# Mutational analysis of a minibinder against a DUF4406 protein

The target was a bacterial DUF4406 domain-containing protein, or possibly a single domain of it.

Target sequence: MKTYISGPITGVPDYNRTAFATAAKSLLAQGRAVFNPTENGLPESATWEEHMRADIKALMDCDVIHMLPGWHRSRGASLERYLALQIGMTVDEAGEI

Starting 81-residue minibinder: MLSIDYVIAVLRILRRAIRRLRSGDSSEEDRKKIKENLEELAKDAAEIKRYFKEHPDADDDEDVRLVARILIDLVEELASQ

The site was mostly helical. Its hydrophobic residues, including Trp48, Met52, Ile56, Met60, Leu79, Leu83 and Ile87, were accompanied by basic Arg53, Lys57 and Arg75 and acidic Glu49, Asp61 and Asp63. The binder met this surface with helices 1 and 3.

All structures and binding changes were computed predictions, not laboratory measurements. Each candidate was made from, and compared with, the best design so far, called the working design.

## Ile70 to Gln

Ile70 to Gln was evaluated for its effect on binding, and the prediction was unfavorable. In binder helix 3, Ile70 had rested against target Arg53 and Ile56. Glutamine kept both contacts and reached target Met52, so the penalty may have come from placing a polar amide against hydrophobic side chains.

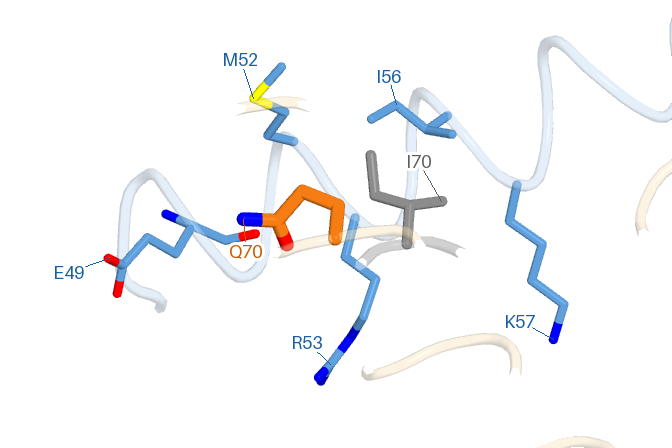
Ile70 to Gln near target Met52, Arg53 and Ile56, with the old side chain gray, the new one orange and target residues blue. In every panel, a dashed line is a polar contact in that particular model; the text follows the consensus of the predictions, so the two can differ.

## Ile70 to Asp

For Ile70 to Asp, binding was expected to be far weaker than the working design's. The complex could not be modelled reliably. Stripping water from a carboxylate beside target Ile56 would plausibly cost even more than burying glutamine's amide.

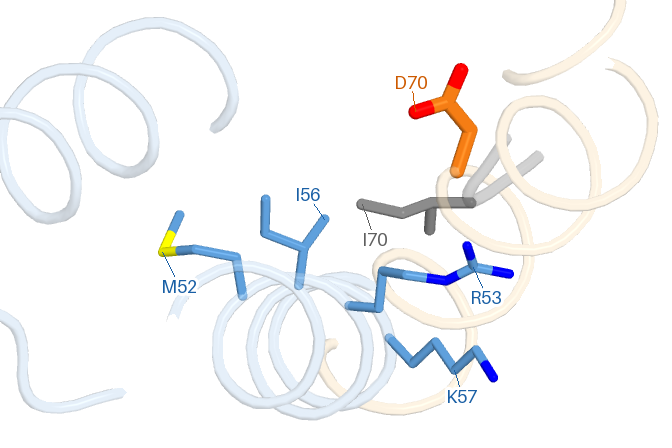
Ile70 to Asp, overlaid on the earlier pose beside target Met52, Arg53, Ile56 and Lys57.

## Arg15 to Glu

Binding was examined for Arg15 to Glu, and the result was a predicted loss. From binder helix 1, arginine had hydrogen-bonded to the backbone of target Met60 and Cys62. Glutamate still touched target Met60 and Ile87 but could not donate those bonds, which probably contributed to the decline.

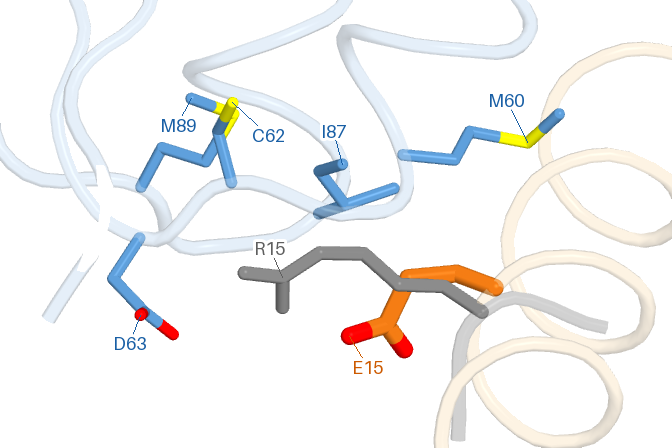
Arg15 to Glu near target Met60, Cys62, Asp63 and Ile87.

## Arg69 to Met

With Arg69 to Met, predicted binding got worse. This helix 3 arginine had only grazed target Arg53, and methionine found no lasting partner. Binder Leu66 lost contact with target Met52, but the contacts offered no clear explanation.

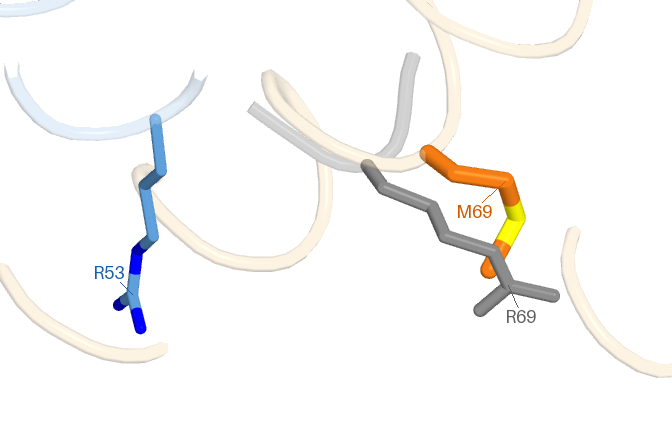
Arg69 to Met beside target Arg53.

## Asp73 to Glu

Asp73 to Glu was assessed, and the computed effect on binding was favorable. In helix 3, aspartate had formed salt bridges with target Arg53 and Lys57. Glutamate paired with Arg53 alone and also lay against it, while binder Arg69 gained a salt bridge to target Glu49. The extra methylene may have positioned the charge better. This candidate became the working design.

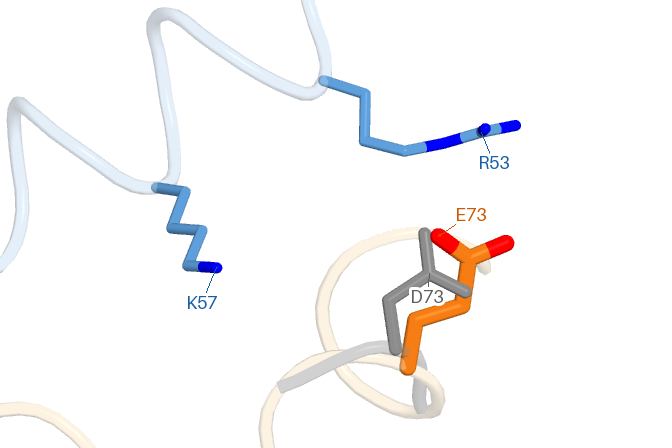
Asp73 to Glu with target Arg53 and Lys57.

## Ser3 to Asp, Ile18 to Val and Glu29 to Ala

For Ser3 to Asp, Ile18 to Val and Glu29 to Ala, expected binding was on par with the working design's. In helix 1, valine preserved isoleucine's contact with target Met60. Binder positions 3, in a loop, and 29, in helix 2, had no stable target contact before or after. The mutations were not kept.

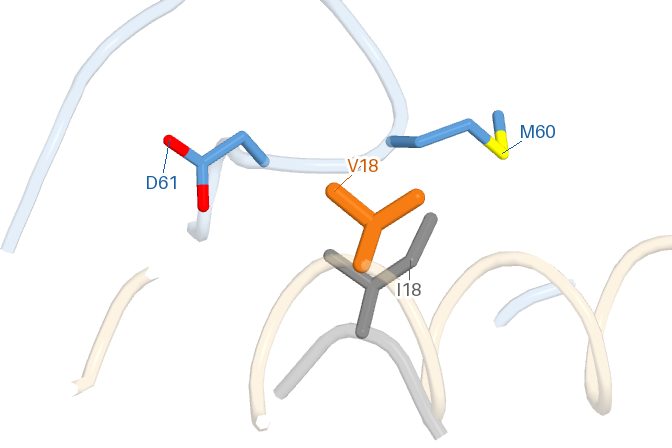
Ile18 to Val near target Met60 and Asp61.

## Arg50 to Lys

Arg50 to Lys was examined, and the result was predicted parity with the working design. The exchange conserved the charge at a helix 2 position where neither residue engaged the target. It was not carried forward.

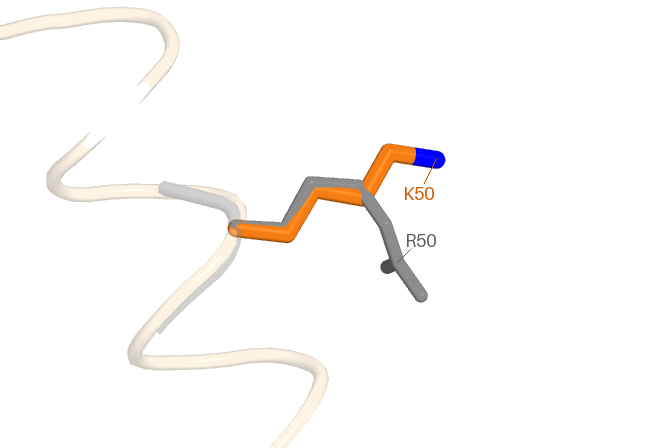
Arg50 to Lys, with no target residue near enough to show.

## Glu62 to Pro, Val67 to Ile and Ile70 to Thr

With Glu62 to Pro, Val67 to Ile and Ile70 to Thr, all in helix 3, predicted binding stayed about where it was. Proline, like glutamate, only brushed target Arg75. Ile67 kept target Leu83 but lost Leu79, and Thr70 traded target Met52 for Lys57. Binder Glu73 gained a salt bridge to that lysine, while binder Leu11 lost hydrophobic contacts. These shifts may have cancelled out, and the working design was retained.

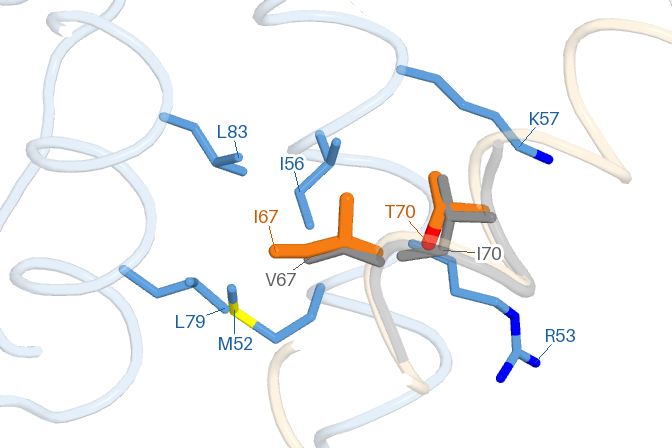
Ile70 to Thr and Val67 to Ile near target Ile56, Lys57, Leu79 and Leu83.

## Arg19 to Tyr, Arg22 to Val and Glu62 to Arg

Arg19 to Tyr, Arg22 to Val and Glu62 to Arg were evaluated together, and the prediction was strongly unfavorable. Binder helix 1 lost the salt bridges from Arg19 to target Asp63 and from Arg22 to target Asp61. The new Arg62 also placed positive charge near target Arg75. Poorer charge matching was the likely cause, although no mutation was isolated.

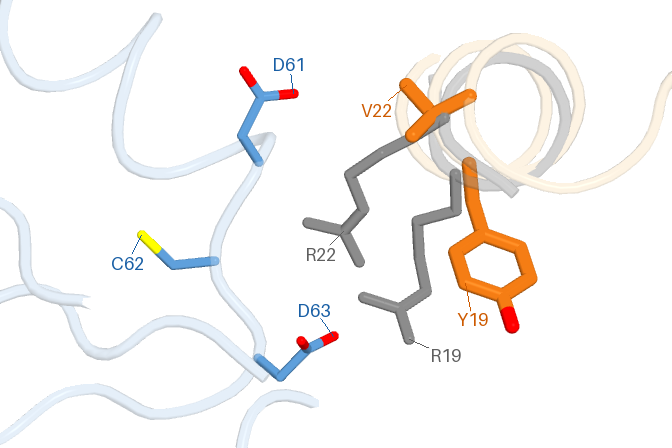
Arg19 to Tyr and Arg22 to Val beside target Asp61, Cys62 and Asp63.

## Arg15 to Leu, Leu66 to Asp and Leu74 to Ile

For Arg15 to Leu, Leu66 to Asp and Leu74 to Ile, binding was expected to be much weaker. No dependable arrangement of the complex emerged. Previously, Arg15 had bonded to the backbone of target Cys62, Leu66 had lain against target Trp48 and Glu49, and Leu74 against target Lys57. Removing a hydrogen-bond donor and placing an acid near Glu49 could both have contributed.

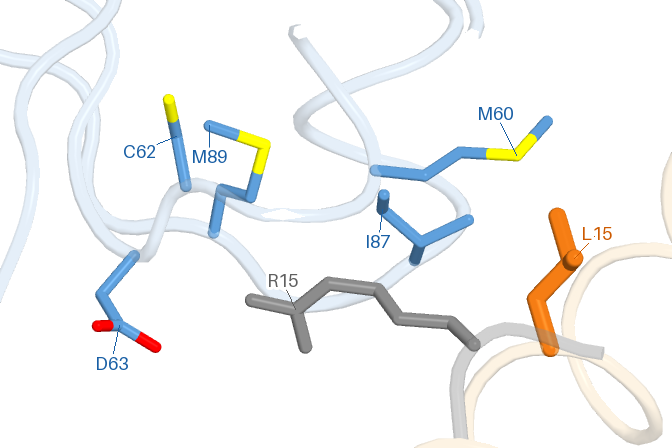
Arg15 to Leu near target Met60, Cys62 and Ile87.

## Leu11 to Glu, Ile70 to Trp and Glu73 to Gln

Binding was examined for Leu11 to Glu, Ile70 to Trp and Glu73 to Gln, and the result was a large predicted loss. The binder's placement became uncertain, leaving only the old contacts as a guide. Glu11 put charge where leucine had met target Met60 and Ile87, Trp70 added bulk by target Ile56, and Gln73 lacked the charge that had paired with target Arg53. Any of these might have been costly.

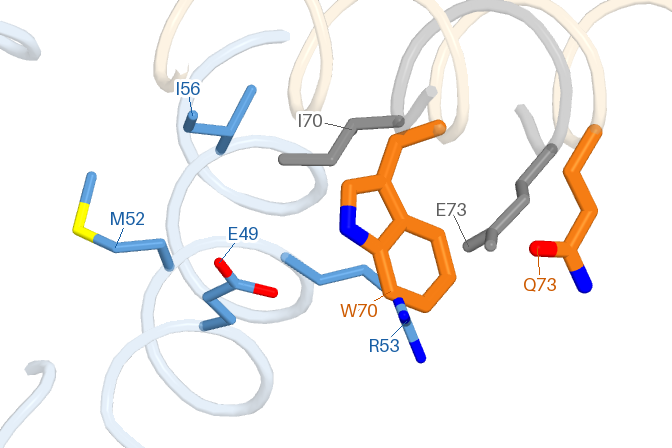
Ile70 to Trp and Glu73 to Gln, overlaid on the earlier pose near target Met52, Arg53 and Ile56.

## Met1 to Ser, Phe52 to Leu and Ile70 to Thr

With Met1 to Ser, Phe52 to Leu and Ile70 to Thr, predicted binding got better. Thr70 again touched target Arg53, Ile56 and Lys57, while binder positions 1, at the terminus, and 52, in helix 2, remained without stable target contacts. Binder Arg12 gained a hydrogen bond to target Gln86, and binder Leu66 reached target Arg53. Thr70 had also appeared in a neutral candidate, so the gain could not be assigned to it alone. All three mutations entered the working design.

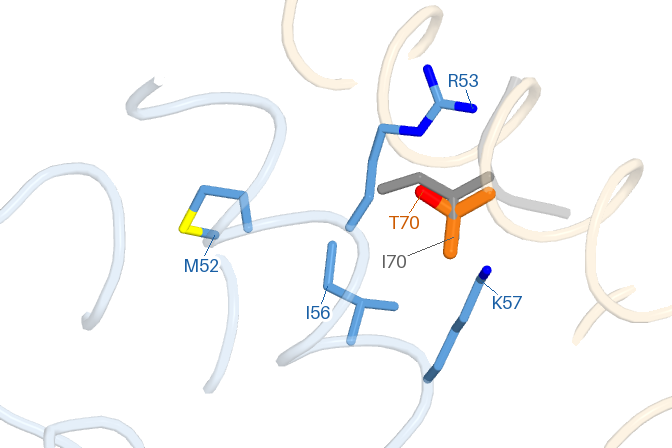
Ile70 to Thr among target Met52, Arg53, Ile56 and Lys57.

## Arg69 to Ala

Arg69 to Ala was evaluated, and the predicted effect was neutral. Alanine removed both a salt bridge to target Glu49 and a like-charge approach to target Arg53, changes that may have offset each other. The working design kept Arg69.

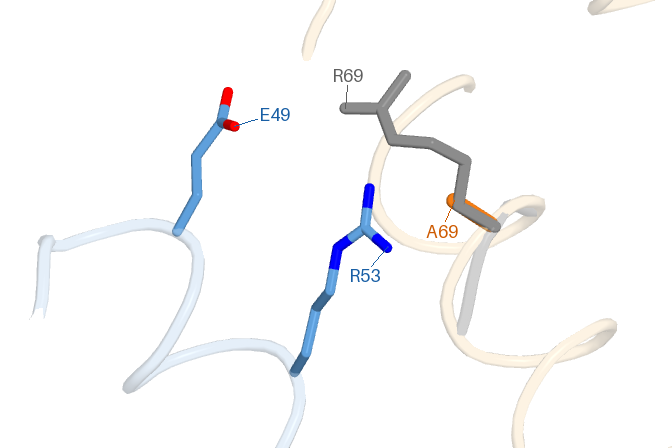
Arg69 to Ala with target Glu49 and Arg53.

## Ile13 to Val

For Ile13 to Val, binding was expected to be about level with the working design's. Although in helix 1, neither side chain made lasting contact with the target. The mutation was not adopted.

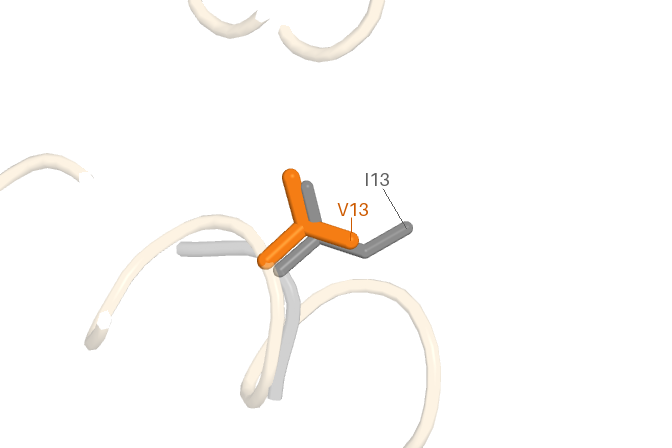
Ile13 to Val, with no target residue within drawing range.

## Ile8 to Asn, Leu11 to Glu and Arg12 to Leu

Ile8 to Asn, Leu11 to Glu and Arg12 to Leu were examined together, and the result was a steep loss in computed binding. The binder could not be placed with confidence. Ile8 had rested on target Gln86, and Arg12 had hydrogen-bonded to it, which leucine's side chain cannot do. Glu11 again brought charge toward a hydrophobic patch, a plausible liability that was never tested alone.

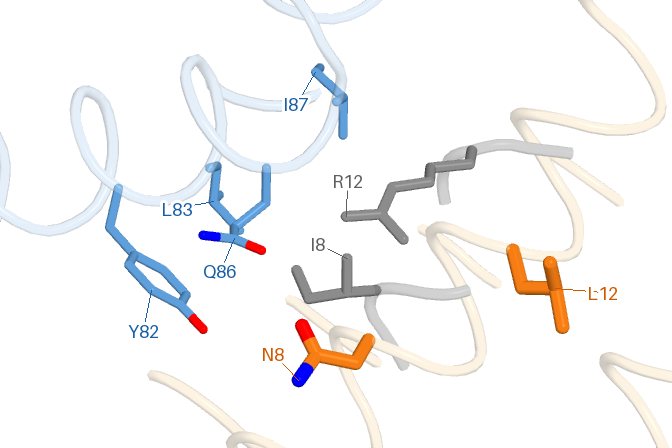
Arg12 to Leu and Ile8 to Asn, overlaid on the earlier pose near target Tyr82, Gln86 and Ile87.

## Leu11 to Val, Asp63 to Tyr and Leu74 to Arg

With binder Leu11 to Val, Asp63 to Tyr and Leu74 to Arg, modelled binding got worse. Val11 contacted target Met60 and Ile87, and Tyr63 spread across target Met52, Ile56, Leu79 and Leu83. However, the salt bridge to target Arg75 disappeared, and Arg74 lost target Met60 while placing positive charge beside Lys57. The added packing apparently did not repay these costs.

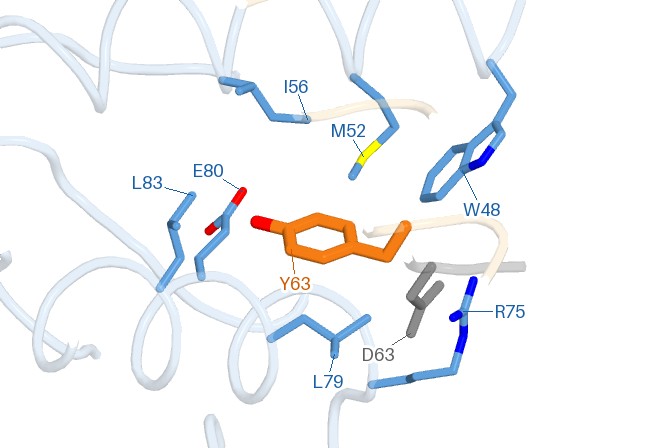
Binder Asp63 to Tyr among target Met52, Ile56, Arg75, Leu79 and Leu83.

## Arg12 to Ser, Arg15 to Leu and Glu73 to Trp

Arg12 to Ser, Arg15 to Leu and Glu73 to Trp were assessed, and the prediction was highly unfavorable. All three new residues touched the target, but the binder shifted. The arginines' hydrogen bonds to target Cys62, Gln86 and Ile87 were lost, as were the salt bridges from Glu73 to target Arg53 and Lys57. These polar links may have held the helices in register.

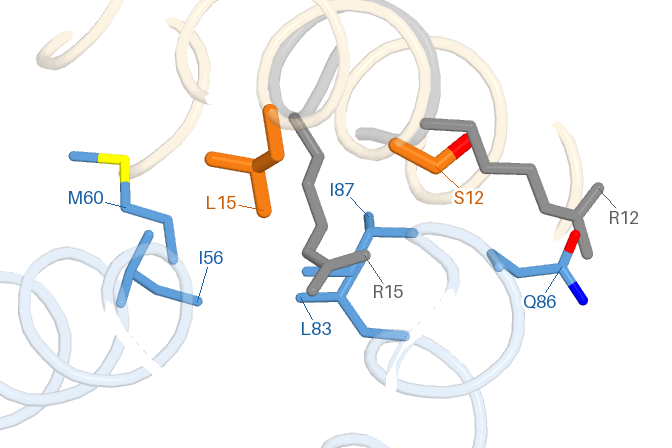
Arg15 to Leu and Arg12 to Ser near target Met60, Leu83, Gln86 and Ile87, with the old binder overlaid on the new pose.

## The final design

The best design overall carried Met1 to Ser, Phe52 to Leu, Ile70 to Thr and Asp73 to Glu. Its interface was confidently modelled, and its predicted binding was far better than the starting design's.

Final sequence: SLSIDYVIAVLRILRRAIRRLRSGDSSEEDRKKIKENLEELAKDAAEIKRYLKEHPDADDDEDVRLVARTLIELVEELASQ

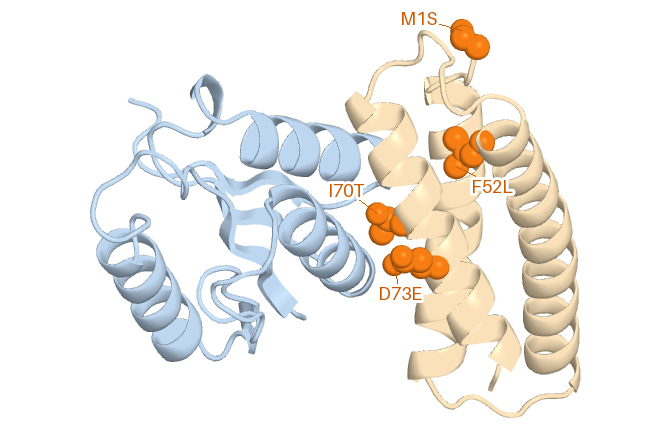
The final complex, with the target pale blue, the binder pale orange and side chains that differ from the start as orange spheres.

## What the predictions favored

On binder helix 1, the predictions favored arginines: Arg12 and Arg15 to donate hydrogen bonds to the target backbone, and Arg19 and Arg22 to pair with target Asp61 and Asp63. Of these, only Arg15 was tested alone. Binder Ile4 and Ile8 supplied packing against target Tyr82 and Gln86.

On binder helix 3, the favored pattern combined hydrophobic Leu66, Val67 and Leu74 with acids facing the target's basic residues. Binder Asp63 paired with target Arg75, Glu77 with target Lys57, and Glu73, preferred over aspartate, with target Arg53 and Lys57. Binder position 70 appeared to suit a compact, uncharged, beta-branched residue, either threonine or isoleucine.

The predictions disfavored Gln or Asp at binder position 70, Glu at 15 and Met at 69. Combined mutations also argued, less directly, against acids at binder positions 11 and 66, positive charge beside target Lys57 or Arg75, and trading hydrogen bonds or salt bridges for hydrophobic bulk.